# Side-chain replacements in a minibinder against an immunoglobulin domain protein

The binder covered a short stretch of strand and several neighbouring loops, rich in prolines and hydrophobic side chains, on an immunoglobulin domain protein from Strongyloidea. All structures and binding outcomes below were computed, and none was measured.

Target sequence: MRSYFPARPVVSVNSSDSMSVSPSDPSLVVAAPLHVSMESTAHIICPVNGYPHPLIVWYKDGIPLETSTKVSFHKNTVEINRIEDEDAGIYRCVASNQFPIYVDGPEQEFEVKVDRQLRISG

Starting binder, 68 residues: GPEAEAPLTPKHLRHVRKALDILRRARRQGFDMREYAEPFLAGAKFSPSKRYQRYLRAELERYIAENQ

Folding the sequences together gives this model.
């Protein structure tokens, strides 16, 4: 029998990453900074799993990111093209699988937030 | 019982709309829509409404077929 209950979003374990849970917000994880070169393309990964796979929304410095010639999204990744100084900042992914599975059931909302600072290497 | 074939309620229709919206969002992000449909279809089995169960399945399968 297949399970019908969501498995809440969790950060994927990666032995090469340093991450910490925020003391003031248990749904927020802070990842290690990402260093990229000027004019390169940055790939920032939202390191989360869940069932169904969490849907992801991205922010830069608290402002929602939208698809453009500069910014594109695919699954867990946001891609930032032609890095320039203005692209430095805090990138947050908000991953949730908030599914009201059945009509009279409780509405359940599960989310995780991961912050990663993007720094530009000179 | 009599609930099995009763007309769909506004709650039924809202729930189908929420499920379809989640499939749309999954498609836009490049995820497999079937993974998102499965929990809704499994959960529908808890409804006493057989009409709702059939309607939900039909709507989700139609959306997936049309938007692959």

Each trial replaced binder residues in the baseline, the best design up to that point.

Trial 1. H15→W replaced a helix 1 histidine that lay against target residues P100 to V103 and hydrogen-bonded to the backbone of P100 and Y102. The complex was predicted to be about equally stable, and the baseline stood. Tryptophan touched target P100, V103 and E107, its larger surface perhaps offsetting the lost hydrogen bonds.

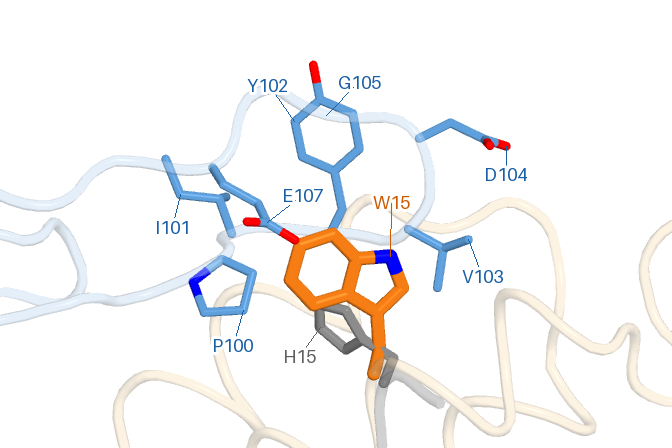
H15→W is shown with the old side chain in gray, the new in orange, and target residues, including P100, V103 and E107, in blue. Here and below, any dashes link polar atoms that lie close in one sampled model; the text goes by what most predictions agree on, which may be fewer bonds.

Trial 2. Y36→F + S47→T changed a helix 2 tyrosine and a loop serine. The tyrosine touched target P52, H53, L55 and F99 and bonded to the H53 backbone, while the serine had no lasting contact. The variant was predicted to bind more tightly and became the baseline. Phenylalanine rested on target H53, P54 and L55, and threonine met target V103 and hydrogen-bonded to its backbone. That added anchor may have helped, but neither replacement was tested alone.

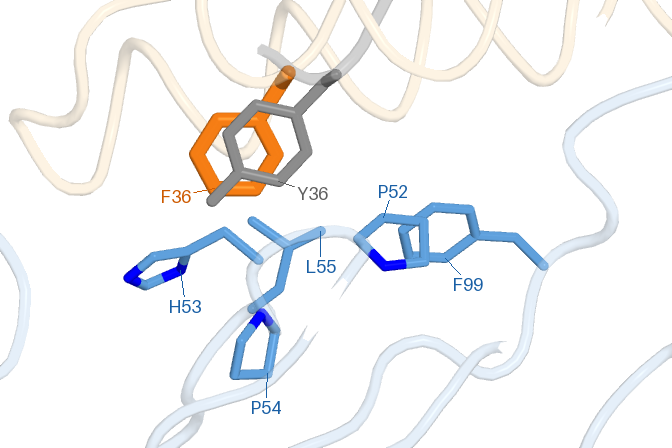
Y36→F is shown with target P52, H53, P54, L55 and F99.

Trial 3. H15→N + F31→N changed the histidine on the target's P100–V103 loop and a loop phenylalanine touching target H53 and K75. This binder was expected to bind far less avidly than the baseline. It could not be placed reliably, so no contacts explained the loss.

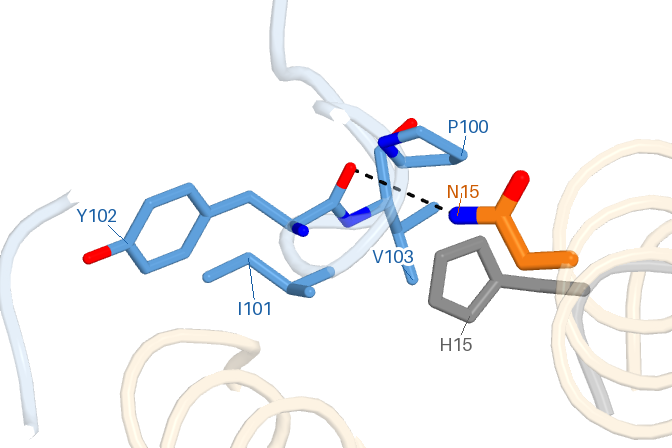
H15→N is shown with target P100, I101, Y102 and V103.

Trial 4. E35→A shortened a helix 2 glutamate that leaned on target H53. Following the replacement, the modelled complex was less stable. Alanine made no persistent contact, suggesting that this position needed a longer side chain to reach the target.

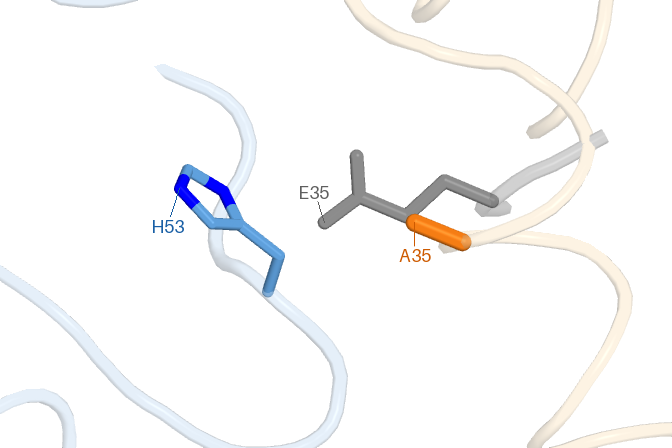
E35→A is shown with target H53.

Trial 5. F31→G removed the ring lying against target H53 and K75. The variant was predicted to bind much less tightly. Glycine made no steady contact, and binder Q29 lost its backbone hydrogen bond to target K75. A more flexible loop may have unsettled that nearby residue.

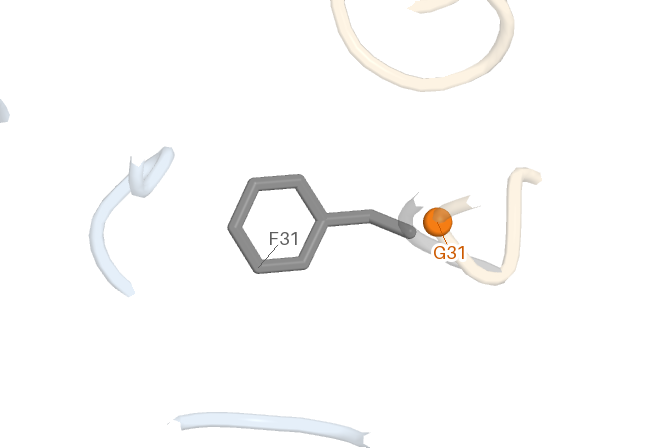
F31→G is shown with the old binder laid onto the new pose.

Trial 6. I22→T + R25→L + F31→N altered helix 1 and the following loop. The isoleucine had touched target L55 and F99, the arginine L55, and the phenylalanine H53 and K75. The binder was expected to bind far less avidly. Threonine met target Q98 instead, leucine stayed on L55, and asparagine bonded to the K75 backbone, while binder Q29 lost its own bond there. Reduced hydrophobic packing at position 22 was one possible cause, though not an isolated one.

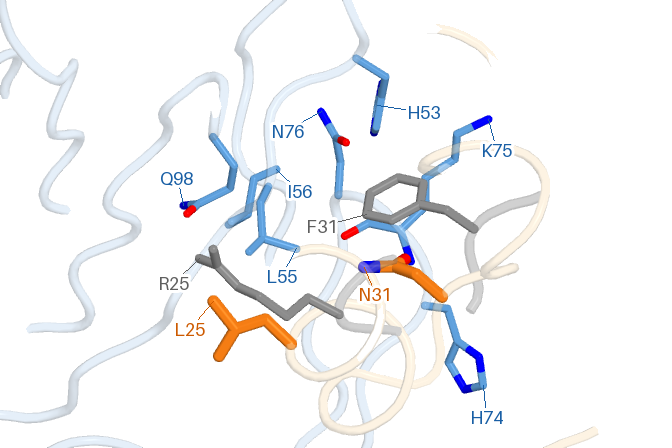
R25→L + F31→N is shown with target H53, L55, I56 and K75.

Trial 7. Q29→Y replaced a helix 1 glutamine that touched target I56, hydrogen-bonded to its backbone and paired its own backbone with target K75. The computed complex was much less stable. Tyrosine kept the K75 bond but lay against target F73. The bulky ring apparently could not reproduce the amide's bond to the strand.

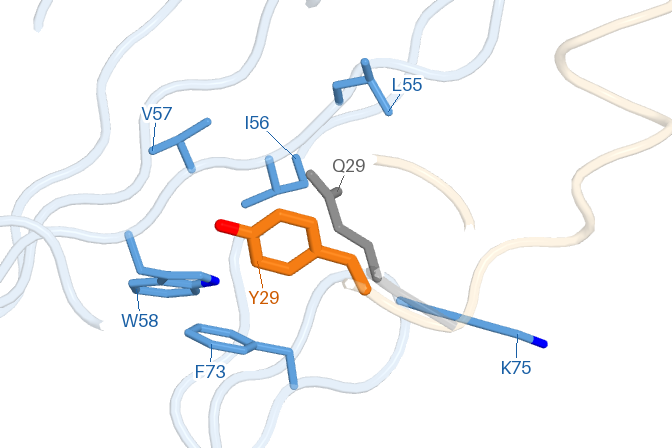
Q29→Y is shown with target I56, F73 and K75.

Trial 8. Q29→L put a nonpolar side chain of similar size in place of the glutamine bonded to target I56. The variant was predicted to bind far less tightly, and no dependable arrangement emerged. Leucine's side chain cannot form hydrogen bonds, so both replacements at this position pointed to a need for the amide.

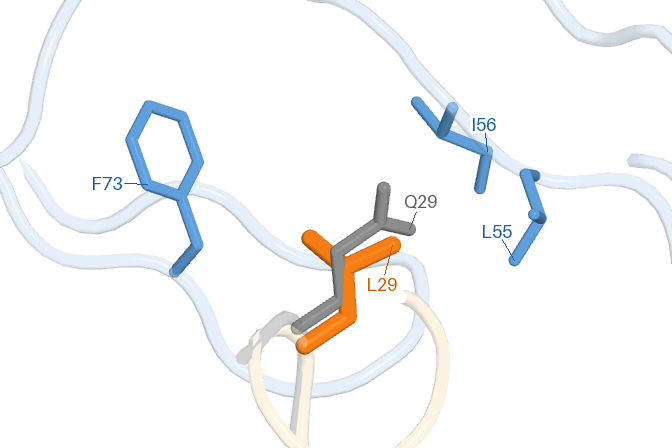
Q29→L is shown with target L55, I56 and F73.

Trial 9. H15→N + P39→V + Y63→F changed the histidine on target P100–V103, a helix 2 proline touching target Y51, P52 and I101, and a helix 3 tyrosine without steady contact. The binder was expected to bind more avidly, and all three replacements were carried forward. Asparagine bonded to the target V103 backbone, valine kept the proline's partners, and phenylalanine stayed off the target. Binder T47 lost its hold on V103. Removing proline may have steadied helix 2, but the gain could not be assigned to one replacement.

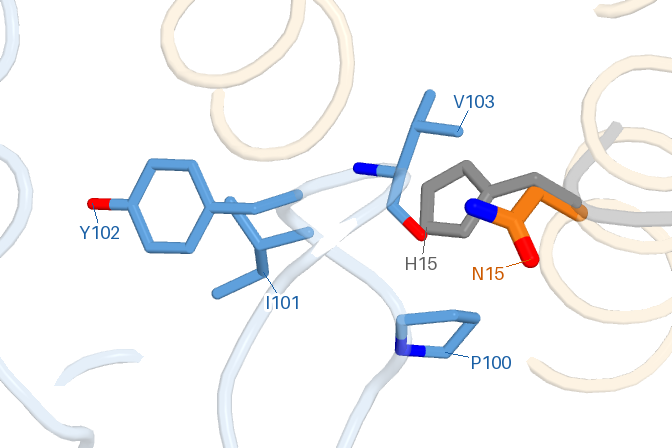
H15→N is shown beside the target's P100–V103 loop.

Trial 10. R25→K + F40→T + A44→V changed the arginine on target L55 and two helix 2 residues: a phenylalanine set against target F99, P100 and I101, and an alanine grazing I101. The modelled complex was far less stable. The binder shifted, with lysine still on target L55, valine on Y102 and threonine only brushing Y102. Loss of the aromatic packing plausibly contributed.

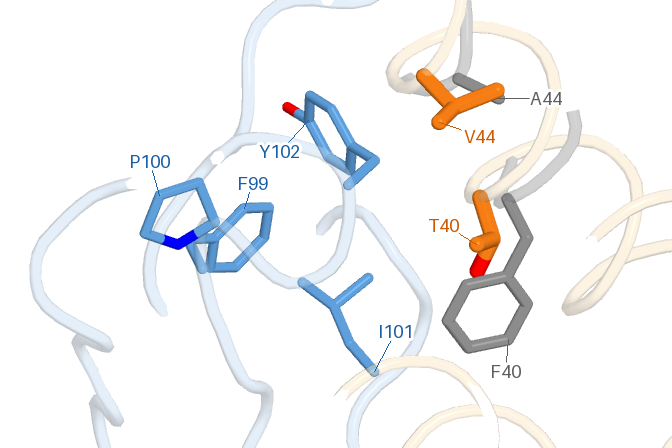
F40→T + A44→V is shown with target F99, P100, I101 and Y102.

Trial 11. A42→Y + A44→V enlarged two helix 2 alanines, the first without lasting contact and the second just reaching target I101. The variant was predicted to bind less tightly. Tyrosine merely skimmed target Y102 and valine I101, while binder N15 lost its bond to target V103. The extra bulk may have disturbed the fit without adding useful packing.

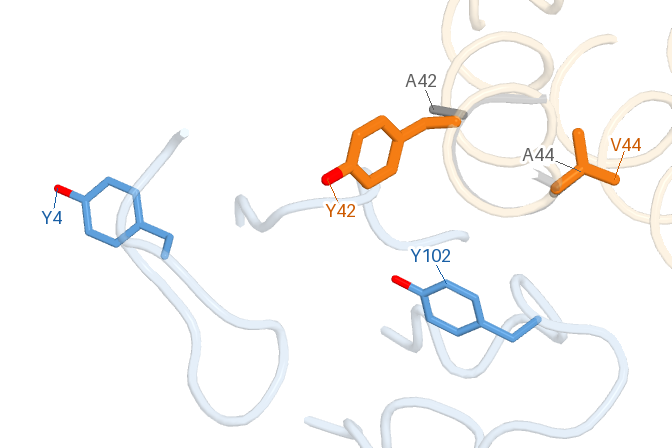
A42→Y + A44→V is shown with target Y4 and Y102.

Trial 12. F40→Y added a hydroxyl to the ring resting on target F99, P100 and I101. The binder was expected to bind less avidly. Tyrosine made only glancing contact with target Q98, P100 and I101, and binder I22 and F36 both left target F99. This hydrophobic patch probably accommodated a polar group poorly.

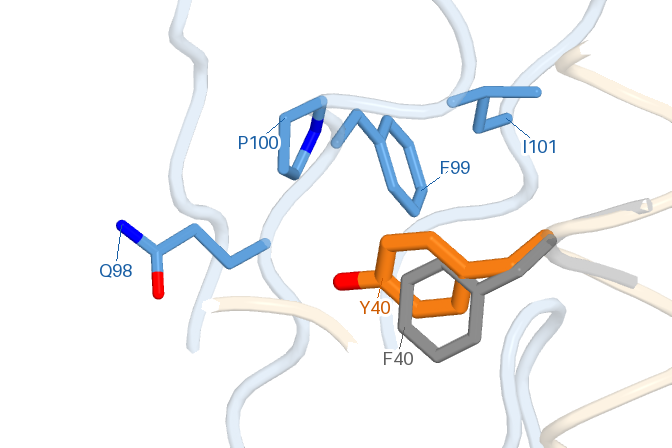
F40→Y is shown with target Q98, F99, P100 and I101.

Trial 13. I22→P + T47→F replaced the isoleucine on target L55 and F99 and the loop threonine lightly touching target V103. The computed complex was much less stable, with no trustworthy placement of the binder. Proline may have distorted helix 1, although a cost from the phenylalanine could not be excluded.

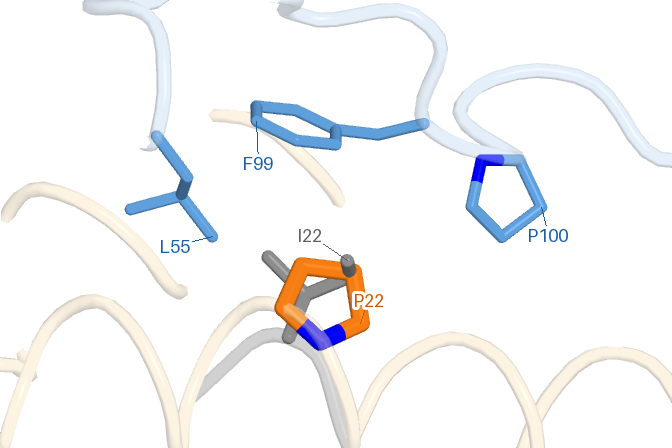
I22→P is shown laid onto the earlier design's pose, with target L55, F99 and P100.

Trial 14. K18→R + F31→Y + V39→Q changed a helix 1 lysine on target P100, the phenylalanine on target H53, L55 and K75, and the valine on target Y51, P52 and I101. The variant was predicted to bind far less tightly. Arginine stayed on target P100, tyrosine bonded to the I56 and K75 backbones, and glutamine to that of H53. Binder I22 lost its packing against target L55, as did Q29 against I56, which may have outweighed the new hydrogen bonds.

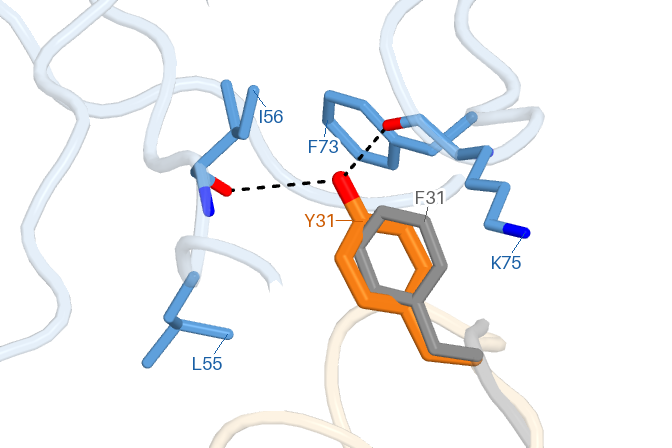
F31→Y is shown with target L55, I56, F73 and K75, the old binder laid onto the new pose.

Trial 15. K11→N replaced a helix 1 lysine that touched target V103 and formed a salt bridge with D104. The binder was expected to bind about as avidly as the baseline, which was retained. Asparagine scarcely reached either residue, suggesting that the salt bridge contributed little.

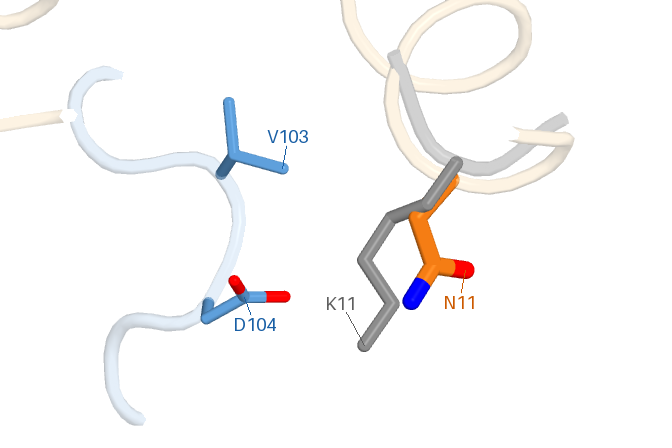
K11→N is shown with target V103 and D104.

Trial 16. F31→N exchanged the ring on target H53, L55 and K75 for a small amide. The modelled complex was more stable, and the variant became the baseline. Asparagine touched target H53, and the binder shifted, bringing its N15 onto target I101 and its E35 onto Y51. Asparagine may have allowed this resettling without loosening the loop as glycine could.

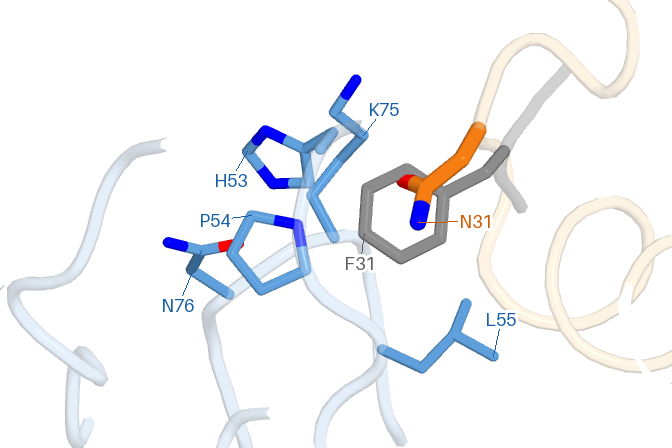
F31→N is shown with target H53, L55 and K75.

Trial 17. E5→D + F40→Y changed a loop glutamate with no lasting contact and the phenylalanine now resting on target I101. The variant was predicted to bind much less tightly, and its position on the target was uncertain. Trial 12 made the tyrosine the likelier cause, but no contacts could confirm it.

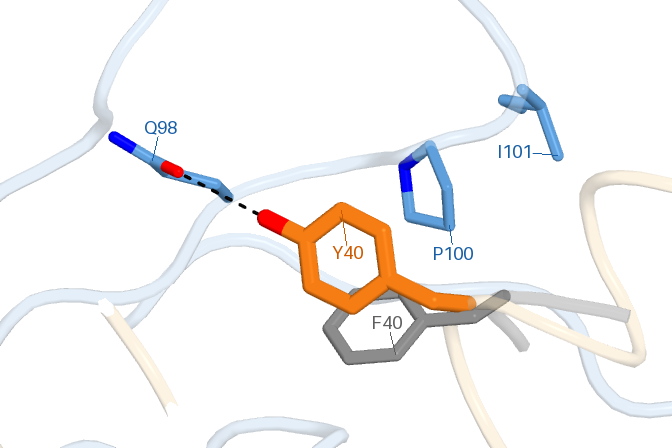
F40→Y is shown with target Q98, P100 and I101.

The best design came from trial 16. It carried H15→N + F31→N + Y36→F + P39→V + S47→T + Y63→F and was predicted to bind far more tightly than the starting binder, with a confidently modelled interface.

Final binder: GPEAEAPLTPKHLRNVRKALDILRRARRQGNDMREFAEVFLAGAKFTPSKRYQRYLRAELERFIAENQ

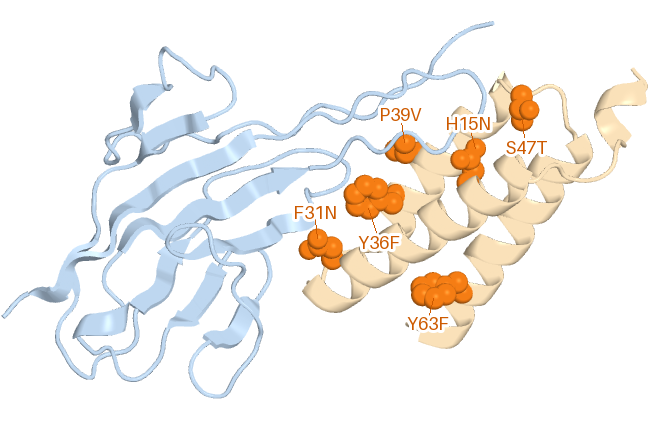
The final complex is shown with the target in pale blue, the binder in pale orange and side chains differing from the start as orange spheres.

The predictions favored hydrophobic packing flanked by hydrogen bonds to the target backbone. Binder I22 and F36 covered target L55 and F99, with R25 also on L55. Binder V39 met target Y4, P6 and P52, and binder F40 met target I101. Around them, binder Q29, E35 and N15 bonded to the backbones of target I56, H53 and I101, respectively.

Single replacements supported glutamine at binder position 29, a side chain with glutamate's reach at 35, and phenylalanine over tyrosine at 40, while positions 11 and 15 tolerated change. Asparagine at 31 depended on context: together with N15 it fared badly before P39→V + Y63→F and well afterwards. The predictions disfavored glycine at 31 and, on the weaker evidence of combined replacements, threonine or proline at 22 and added bulk at 42 and 44.